The binder covers a patch of an HxlR family transcriptional regulator from Desulfovibrionaceae, where two strands and the proline-rich loop between them lie beside parts of nearby helices. The patch offers nonpolar side chains and exposed backbone, bordered by arginines.

Target sequence: MGEPGTICGRKRCLGKEYSCSMELSLAVIGGKWKPLILWHLRETPTLRFSALRRTMPAITQKMLTQQLRELESDGLLTRTVFAEVPPRVEYALTDLGRGIIPILEALCRFGKEFEARFGVEPADAPAAAAAAER

Starting sequence of the 75-residue minibinder: GEFEIDTSGLSEEEKLQLAQAIINAAKRALEEEIGAYTAESIQEIFAIYARNFDSPEIQREIYRARDEELEKLAQ

This is the structural model for those sequences.
């Protein structure tokens, strides 16, 4: 069991402890999967769990479940259950979640600059050949 | 509004067949996306289905299916 955190000189928002707003932003949208989940929701009113899995085939079902629950808890997306036959669940960005998309677009632009600087190869190319092209 | 099924005019055998079709459709949907559901939502979905039938036998079949899906979720 961890010690109660020292709050002197630190802040807390929605159960997250931090010193500066950048730290809070990373706690909310950081990691490998949360930015990608939000990105895939940008162009459609809603998406299904299975559709999200198909766009991110490396994610496990358990990890996607956890990530989506955290995003919902943090107010970035909604989960709507339709108790019809058959039932369905849909995810959608909230206004707050949609506000992150311009930030993700900037991350994408940096990624493209990084590609231009260091080169892009098909994932099956030999690693030695990729390094020589820099 | 809540989901409702019009069972007027159906025999008891036809109601059982309808309930089984509903169960099968629900199981297929949950199989594809079980991680999108919680124990609470599964309980709510199957309770809504069961409300559409007066027969205790049919209700028991629906709740048996609910319990099977809750077990899958726990794994």

Nothing here is measured in a laboratory; every structure and outcome is computed. At the outset, the binder's loop from E33 to Y37 lies across the target's F49, V89 and Y91, while its first two helices flank the target's V85 and P87. Each mutant is compared with the parent sequence, meaning the best design so far, and swaps are always in the binder.

## Mutant 1: E69M

The binder's E69, in helix 3, has no lasting contact with the target. The E69M change is predicted to help binding, and it enters the parent sequence. Methionine makes no steady contact either, so the interface does not explain the gain.

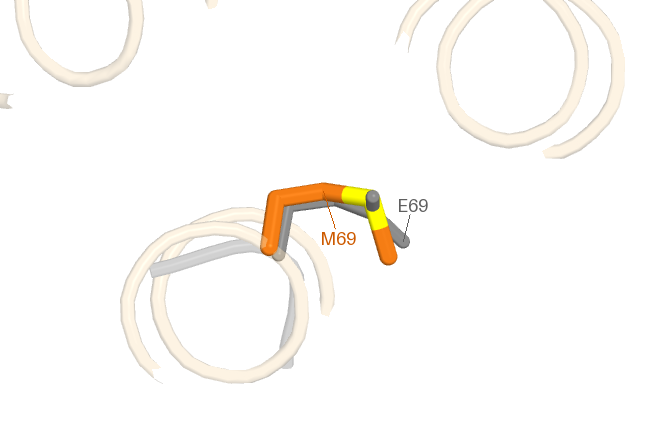
E69M has no target residue near enough to draw; close-ups show old side chains in gray, new ones in orange and target residues in blue. Only one of the repeated predictions is pictured each time, with dashes for its possible hydrogen bonds; the text goes by what most predictions agree on, which may be fewer bonds.

## Mutant 2: I22A+A36E

I22 in helix 1 rests against the target's V85, and A36 in the loop against its F49, V89 and Y91. When I22A+A36E is introduced, the modelled complex is far weaker, with no reliable placement of the binder. Trimming a nonpolar contact and pushing a charge against aromatic rings could each contribute.

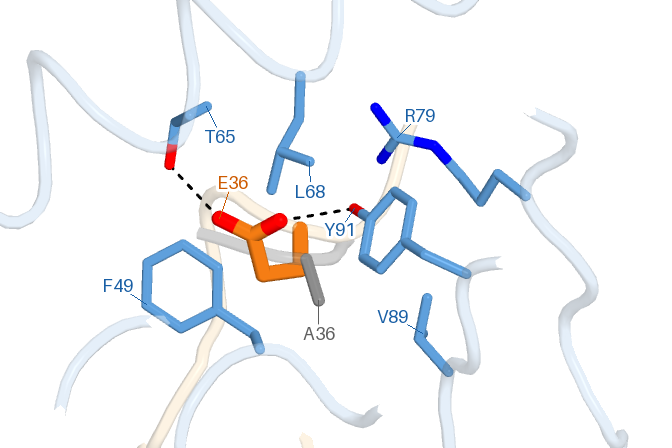
A36E is shown with target residues including F49, V89 and Y91.

## Mutant 3: G35P+Y37L

The backbone of G35 hydrogen-bonds to the target's T65, while Y37 lies against its P87 and V89 and bonds to the P87 backbone. The call for G35P+Y37L is that predicted binding is sharply down. The binder's position becomes uncertain. Proline restricts the backbone, and leucine lacks tyrosine's broad ring, so either may be responsible.

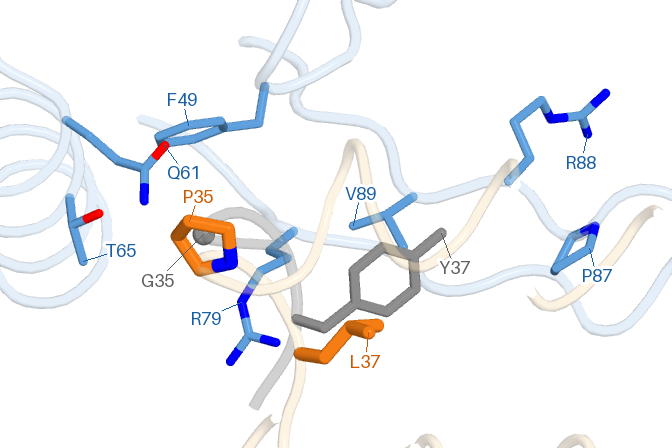
G35P+Y37L is shown with target residues including T65, P87 and V89.

## Mutant 4: A36G+S41A

A36 sits against the target's F49, V89 and Y91, and S41 in helix 2 meets its V81. As a result of G and A replacing them in A36G+S41A, much predicted affinity is lost, and no dependable complex emerges. Glycine removes a fitted methyl group and may loosen the loop, though losing the serine hydroxyl could also matter.

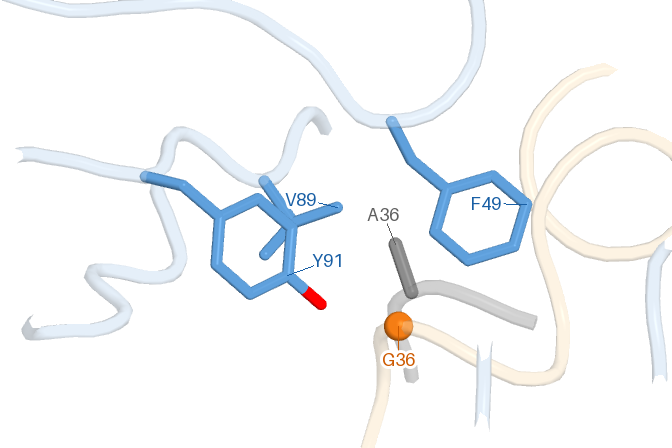
A36G is shown with the target's F49, V89 and Y91.

## Mutant 5: G1S+A36E

G1, at the binder's tip, has no regular partner, while A36 occupies the target's aromatic patch. The computed outcome of G1S+A36E is a large loss of binding, with the docking unresolved. A36E has now fared badly with two different companions, which casts suspicion on glutamate here, although it is never tested alone.

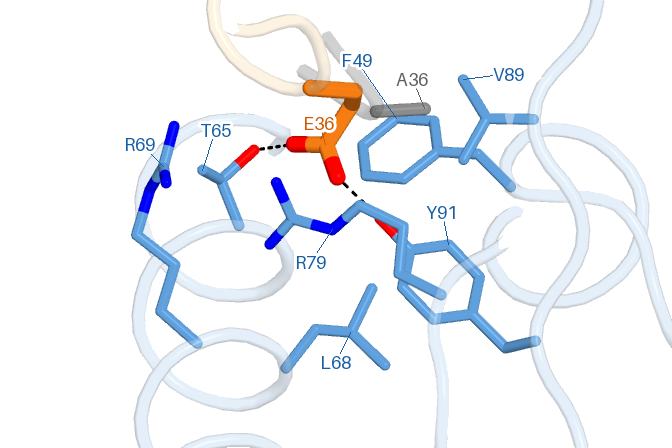
A36E is shown with target residues including F49, R79, V89 and Y91.

## Mutant 6: E33R

The binder's E33 nestles against the target's R48, F49 and S50, forming a salt bridge with R48 and hydrogen bonds to the side chain and backbone of S50. Under E33R, interaction is predicted to be strongly disfavoured. No convincing arrangement remains, probably because arginine brings a like charge to R48 and cannot accept those hydrogen bonds.

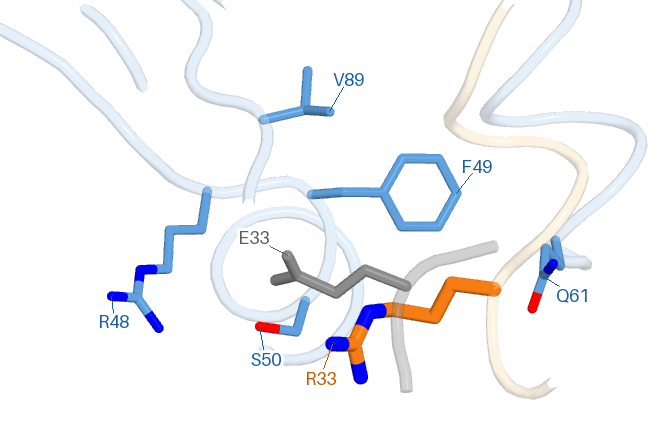
E33R is shown with target residues including R48, F49 and S50.

## Mutant 7: E32Q

E32, at the end of helix 1, only grazes the target's S50. The E32Q change is predicted to hurt binding. Glutamine keeps no steady contact. The negative charge may suit this arginine-bordered surface, but the contacts offer little evidence.

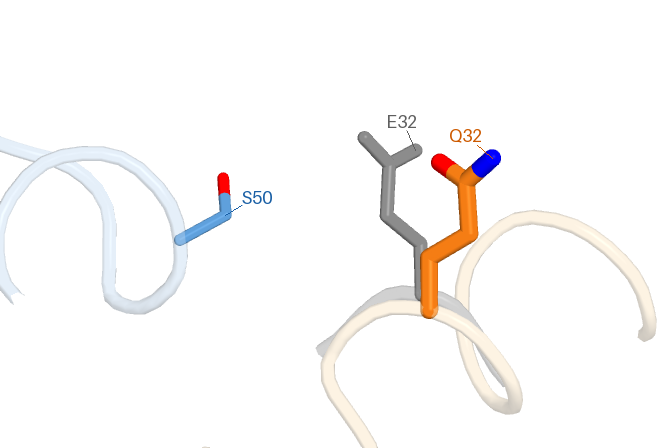
E32Q is shown with the target's S50.

## Mutant 8: A29E+E33G

A29 in helix 1 touches the target's P87, and E33 holds its R48 and S50. When A29E+E33G is introduced, the predicted complex is much weaker and poorly defined. Glycine removes the salt-bridging side chain, and a carboxylate beside a proline ring seems an unlikely substitute, but the two effects cannot be separated.

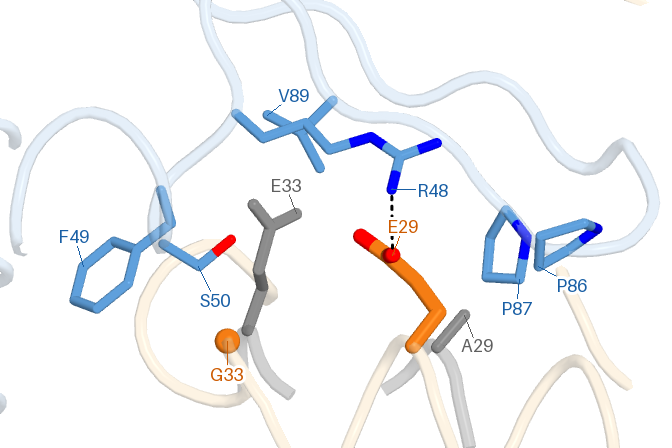
A29E+E33G is shown with target residues including R48, S50 and P87.

## Mutant 9: A26E

A26 in helix 1 lies against the target's P87. The call for A26E is that computed binding is far down, and the binder finds no settled position. Glutamate probably crowds this nonpolar contact while gaining no partner for its charge.

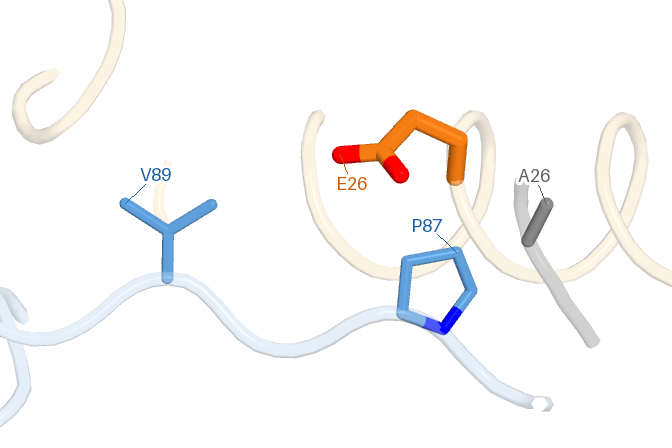
A26E is shown with the target's P87 and V89.

## Mutant 10: G35D+E61L

G35 bonds through its backbone to the target's T65, whereas the binder's E61 in helix 3 has no persistent contact. As a result of G35D+E61L, predicted affinity is lost by a wide margin, and the binding mode is unclear. The loop may need glycine's small size or backbone freedom, although E61L could act indirectly.

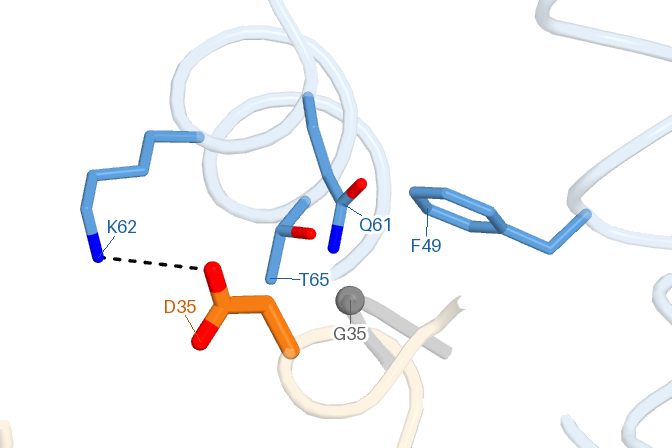
G35D is shown with the target's F49, Q61, K62 and T65.

## Mutant 11: E33D

E33 reaches the target's R48, F49 and S50. The predicted outcome of E33D is a large loss of binding, with no trustworthy complex. Aspartate keeps the charge but is one methylene shorter. Together with E33R, this suggests that the site requires both negative charge and glutamate's reach.

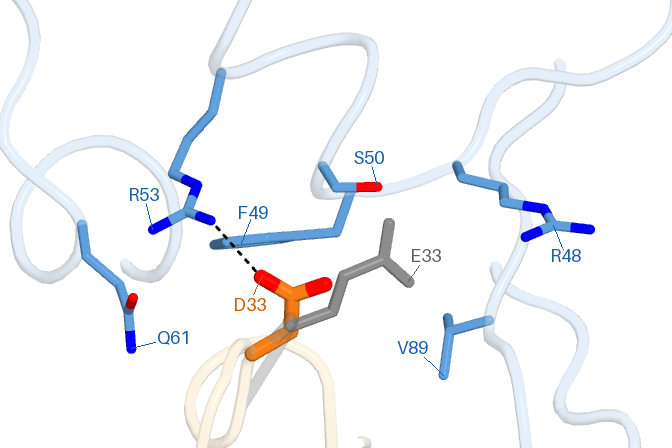
E33D is shown with target residues including R48, F49 and S50.

## Mutant 12: E33P+A36R

E33 pairs with the target's R48, and A36 fits against its F49, V89 and Y91. Under E33P+A36R, interaction is expected to be heavily disfavoured. The binder cannot be placed with assurance. Proline offers no carboxylate, and arginine brings bulk and charge to a spot that held a methyl group, so both are plausible causes.

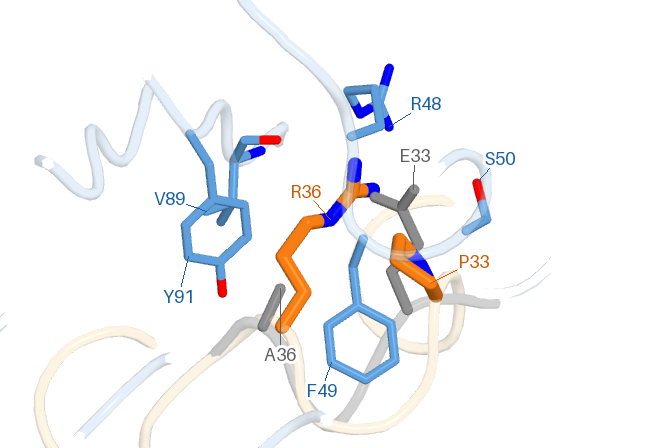
E33P+A36R, laid onto the earlier design's pose, is shown with the target's R48, F49, S50, V89 and Y91.

## Mutant 13: G35A+I48V

G35 hydrogen-bonds to the target's T65, and the binder's I48 in helix 2 brushes the target's A83. The G35A+I48V change is predicted to hurt binding greatly, leaving the docking in doubt. Proline, aspartate and alanine at position 35 all accompany large losses, hinting at a need for glycine, though each comes with a second swap.

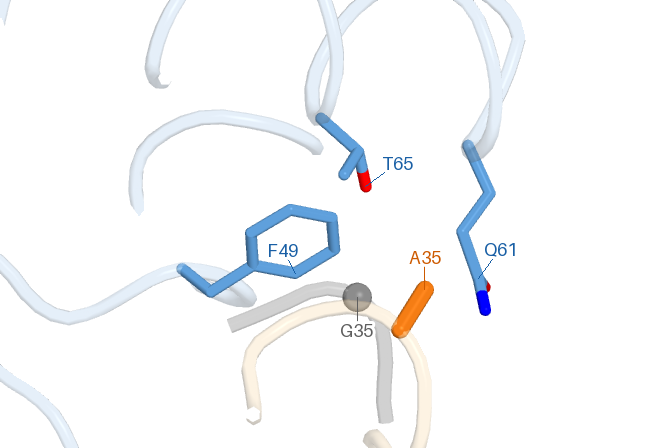
G35A is shown with the target's F49, Q61 and T65.

## Mutant 14: A29L+A36Q

A29 meets the target's P87, and A36 its F49, V89 and Y91. When A29L+A36Q is introduced, the modelled complex is far weaker.

Leucine covers the target's P86 and P87, and glutamine hydrogen-bonds to its T65 and Y91. However, the binder's E33 loses its salt bridge to R48 and its bond to the S50 backbone. The larger side chains may shift the binder, gaining contacts at the expense of more valuable ones.

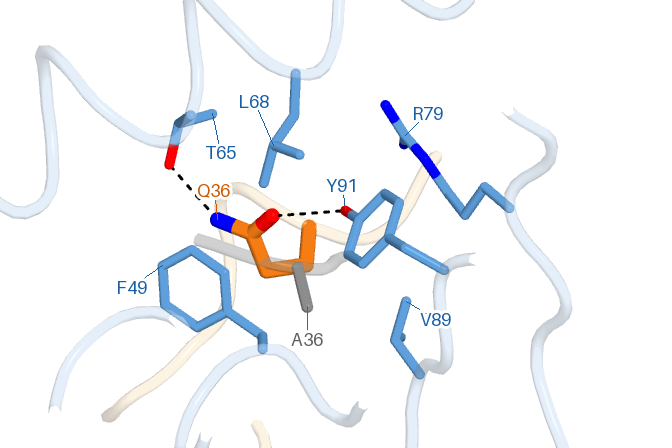
A36Q is shown with target residues including F49, T65, V89 and Y91.

## Mutant 15: L30N

L30 in helix 1 leans on the target's P87. The call for L30N is that predicted binding is steeply down, with no firm placement. A short polar amide is probably a poor cover for the proline ring, and may also destabilize the helix.

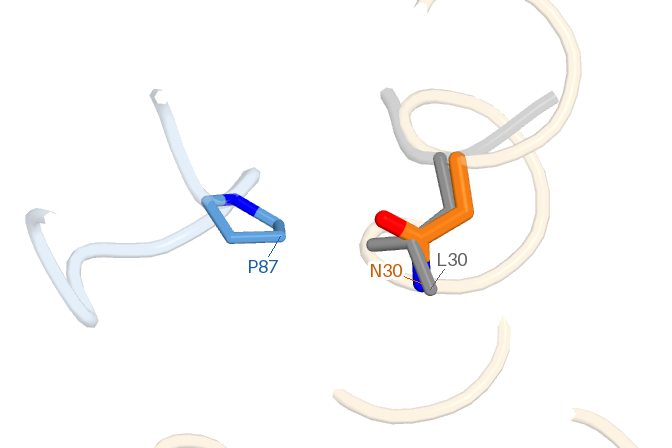
L30N is shown with the target's P87.

## Mutant 16: I34H+Y37W

I34 in the loop skims the target's Q61, while Y37 contacts its P87 and V89. As a result of I34H+Y37W, a great deal of computed affinity is lost.

Histidine hydrogen-bonds to Q61, and tryptophan spreads over the target's V81, P87, R88 and V89 without tyrosine's bond to the P87 backbone. Meanwhile the binder's L30 leaves P87 and its A36 leaves the target's Y91, suggesting that one or both swaps disturb how the loop sits.

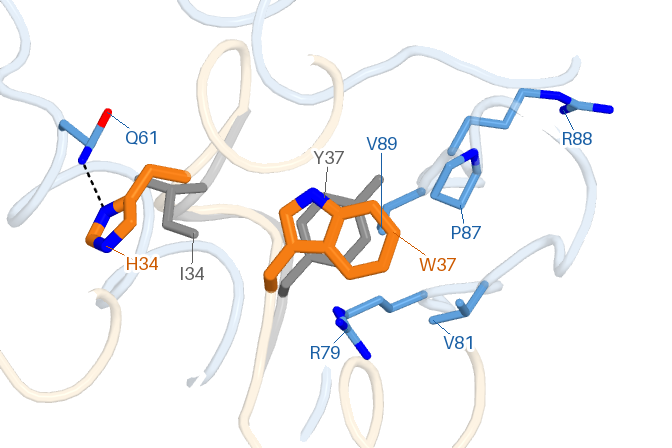
I34H+Y37W is shown with target residues including Q61, V81, P87 and V89.

## Mutant 17: L73F

L73 in helix 3 makes glancing contact with the target's R69. The predicted outcome of L73F is a loss of binding. Phenylalanine touches R69 just as lightly, and the binder's F3 gains contact with the target's E84. Neither observation explains the loss.

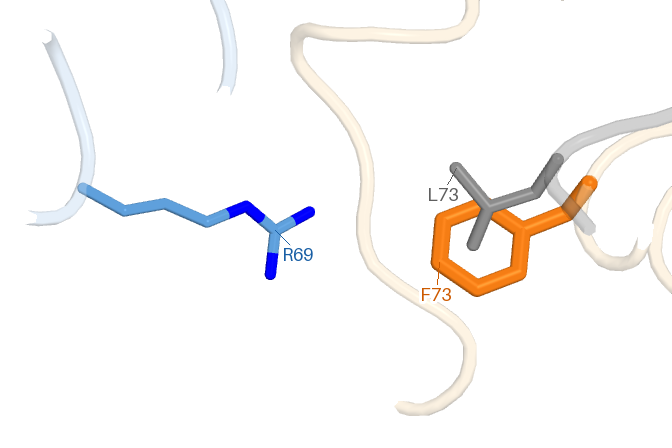
L73F is shown with the target's R69.

## Mutant 18: F3L+Y37W

F3 rests on the target's V85, and Y37 on its P87 and V89. Under F3L+Y37W, interaction is predicted to be favoured, and both swaps join E69M in the parent sequence.

Leucine lightly touches the target's A83 and V85. Tryptophan again spans V81, P87, R88 and V89, and the binder's S41 gains a hydrogen bond to the target's R79. The broad indole may suit this surface, which would implicate I34H in mutant 16, but F3L may also contribute here.

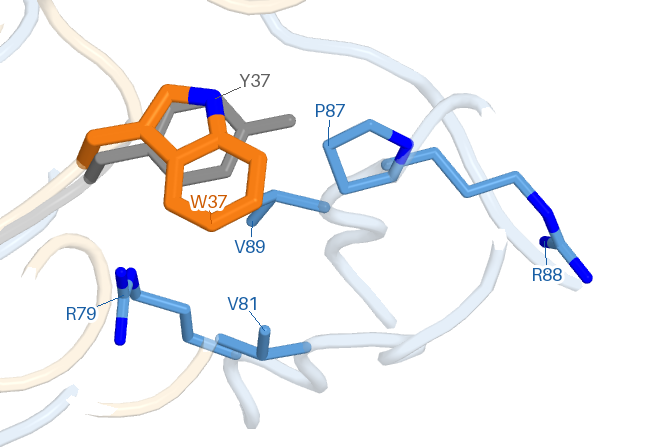
Y37W is shown with the target's R79, V81, P87, R88 and V89.

## Mutant 19: Q20R+L30M

Q20 in helix 1 has no consistent target contact, and L30 now only brushes the target's P87. The Q20R+L30M change is predicted to help binding, and both swaps are kept.

Arginine stays out of contact, while methionine settles against P87 and the binder's A29 loses touch with it. Unlike asparagine, methionine keeps position 30 nonpolar, and its flexibility may improve the fit, although Q20R could share the credit.

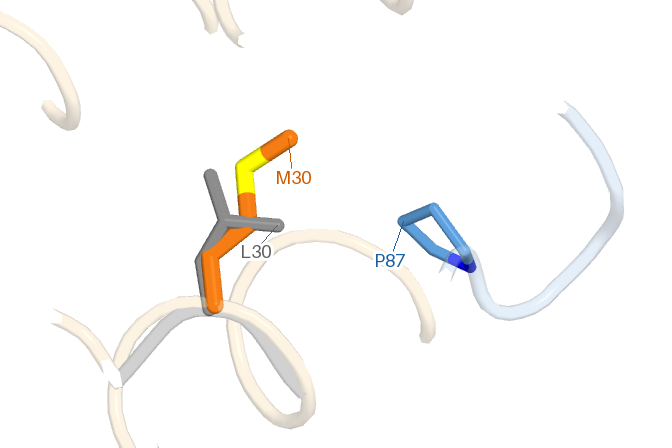
L30M is shown with the target's P87.

## The resulting design

The best design carries F3L+Q20R+L30M+Y37W+E69M. It is predicted to bind far better than the starting sequence, and its interface is modelled with confidence.

Final sequence: GELEIDTSGLSEEEKLQLARAIINAAKRAMEEEIGAWTAESIQEIFAIYARNFDSPEIQREIYRARDEMLEKLAQ

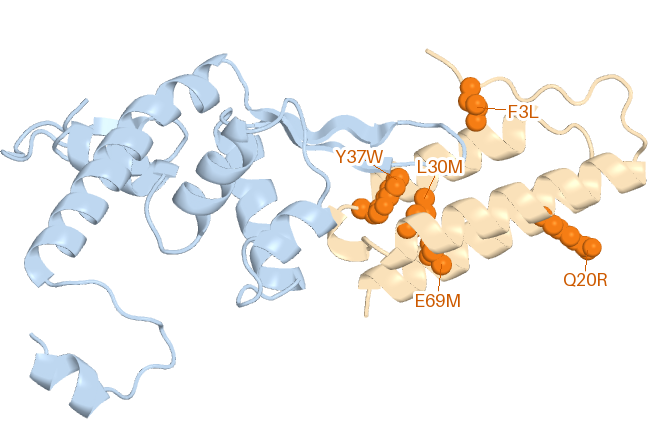
The whole final complex shows the target in pale blue, the binder in pale orange and side chains that differ from the start as orange spheres.

## What this target wants

The predictions favour glutamate at binder position 33, with the charge and length to engage the target's R48 and S50. They also favour keeping G35 beside the target's T65 and A36 against its F49, V89 and Y91, although that evidence comes from paired swaps. A large aromatic at position 37 appears to suit the surface around the target's V81, P87 and V89.

The target's P87 is best served in these models by a small residue at binder position 26 and a longer nonpolar one at 30. The binder's I22, S41, I45 and Y49 complete the contact along the target's R79 to P87, while its L3 meets the target's E84.

The predictions argue against charged or polar groups facing P87, against shortening E33 or reversing its charge, and more mildly against neutralizing E32 or enlarging L73. Extra contacts alone are a poor guide, since they can accompany large predicted losses when the binder's existing contacts at E33 or A36 are disturbed.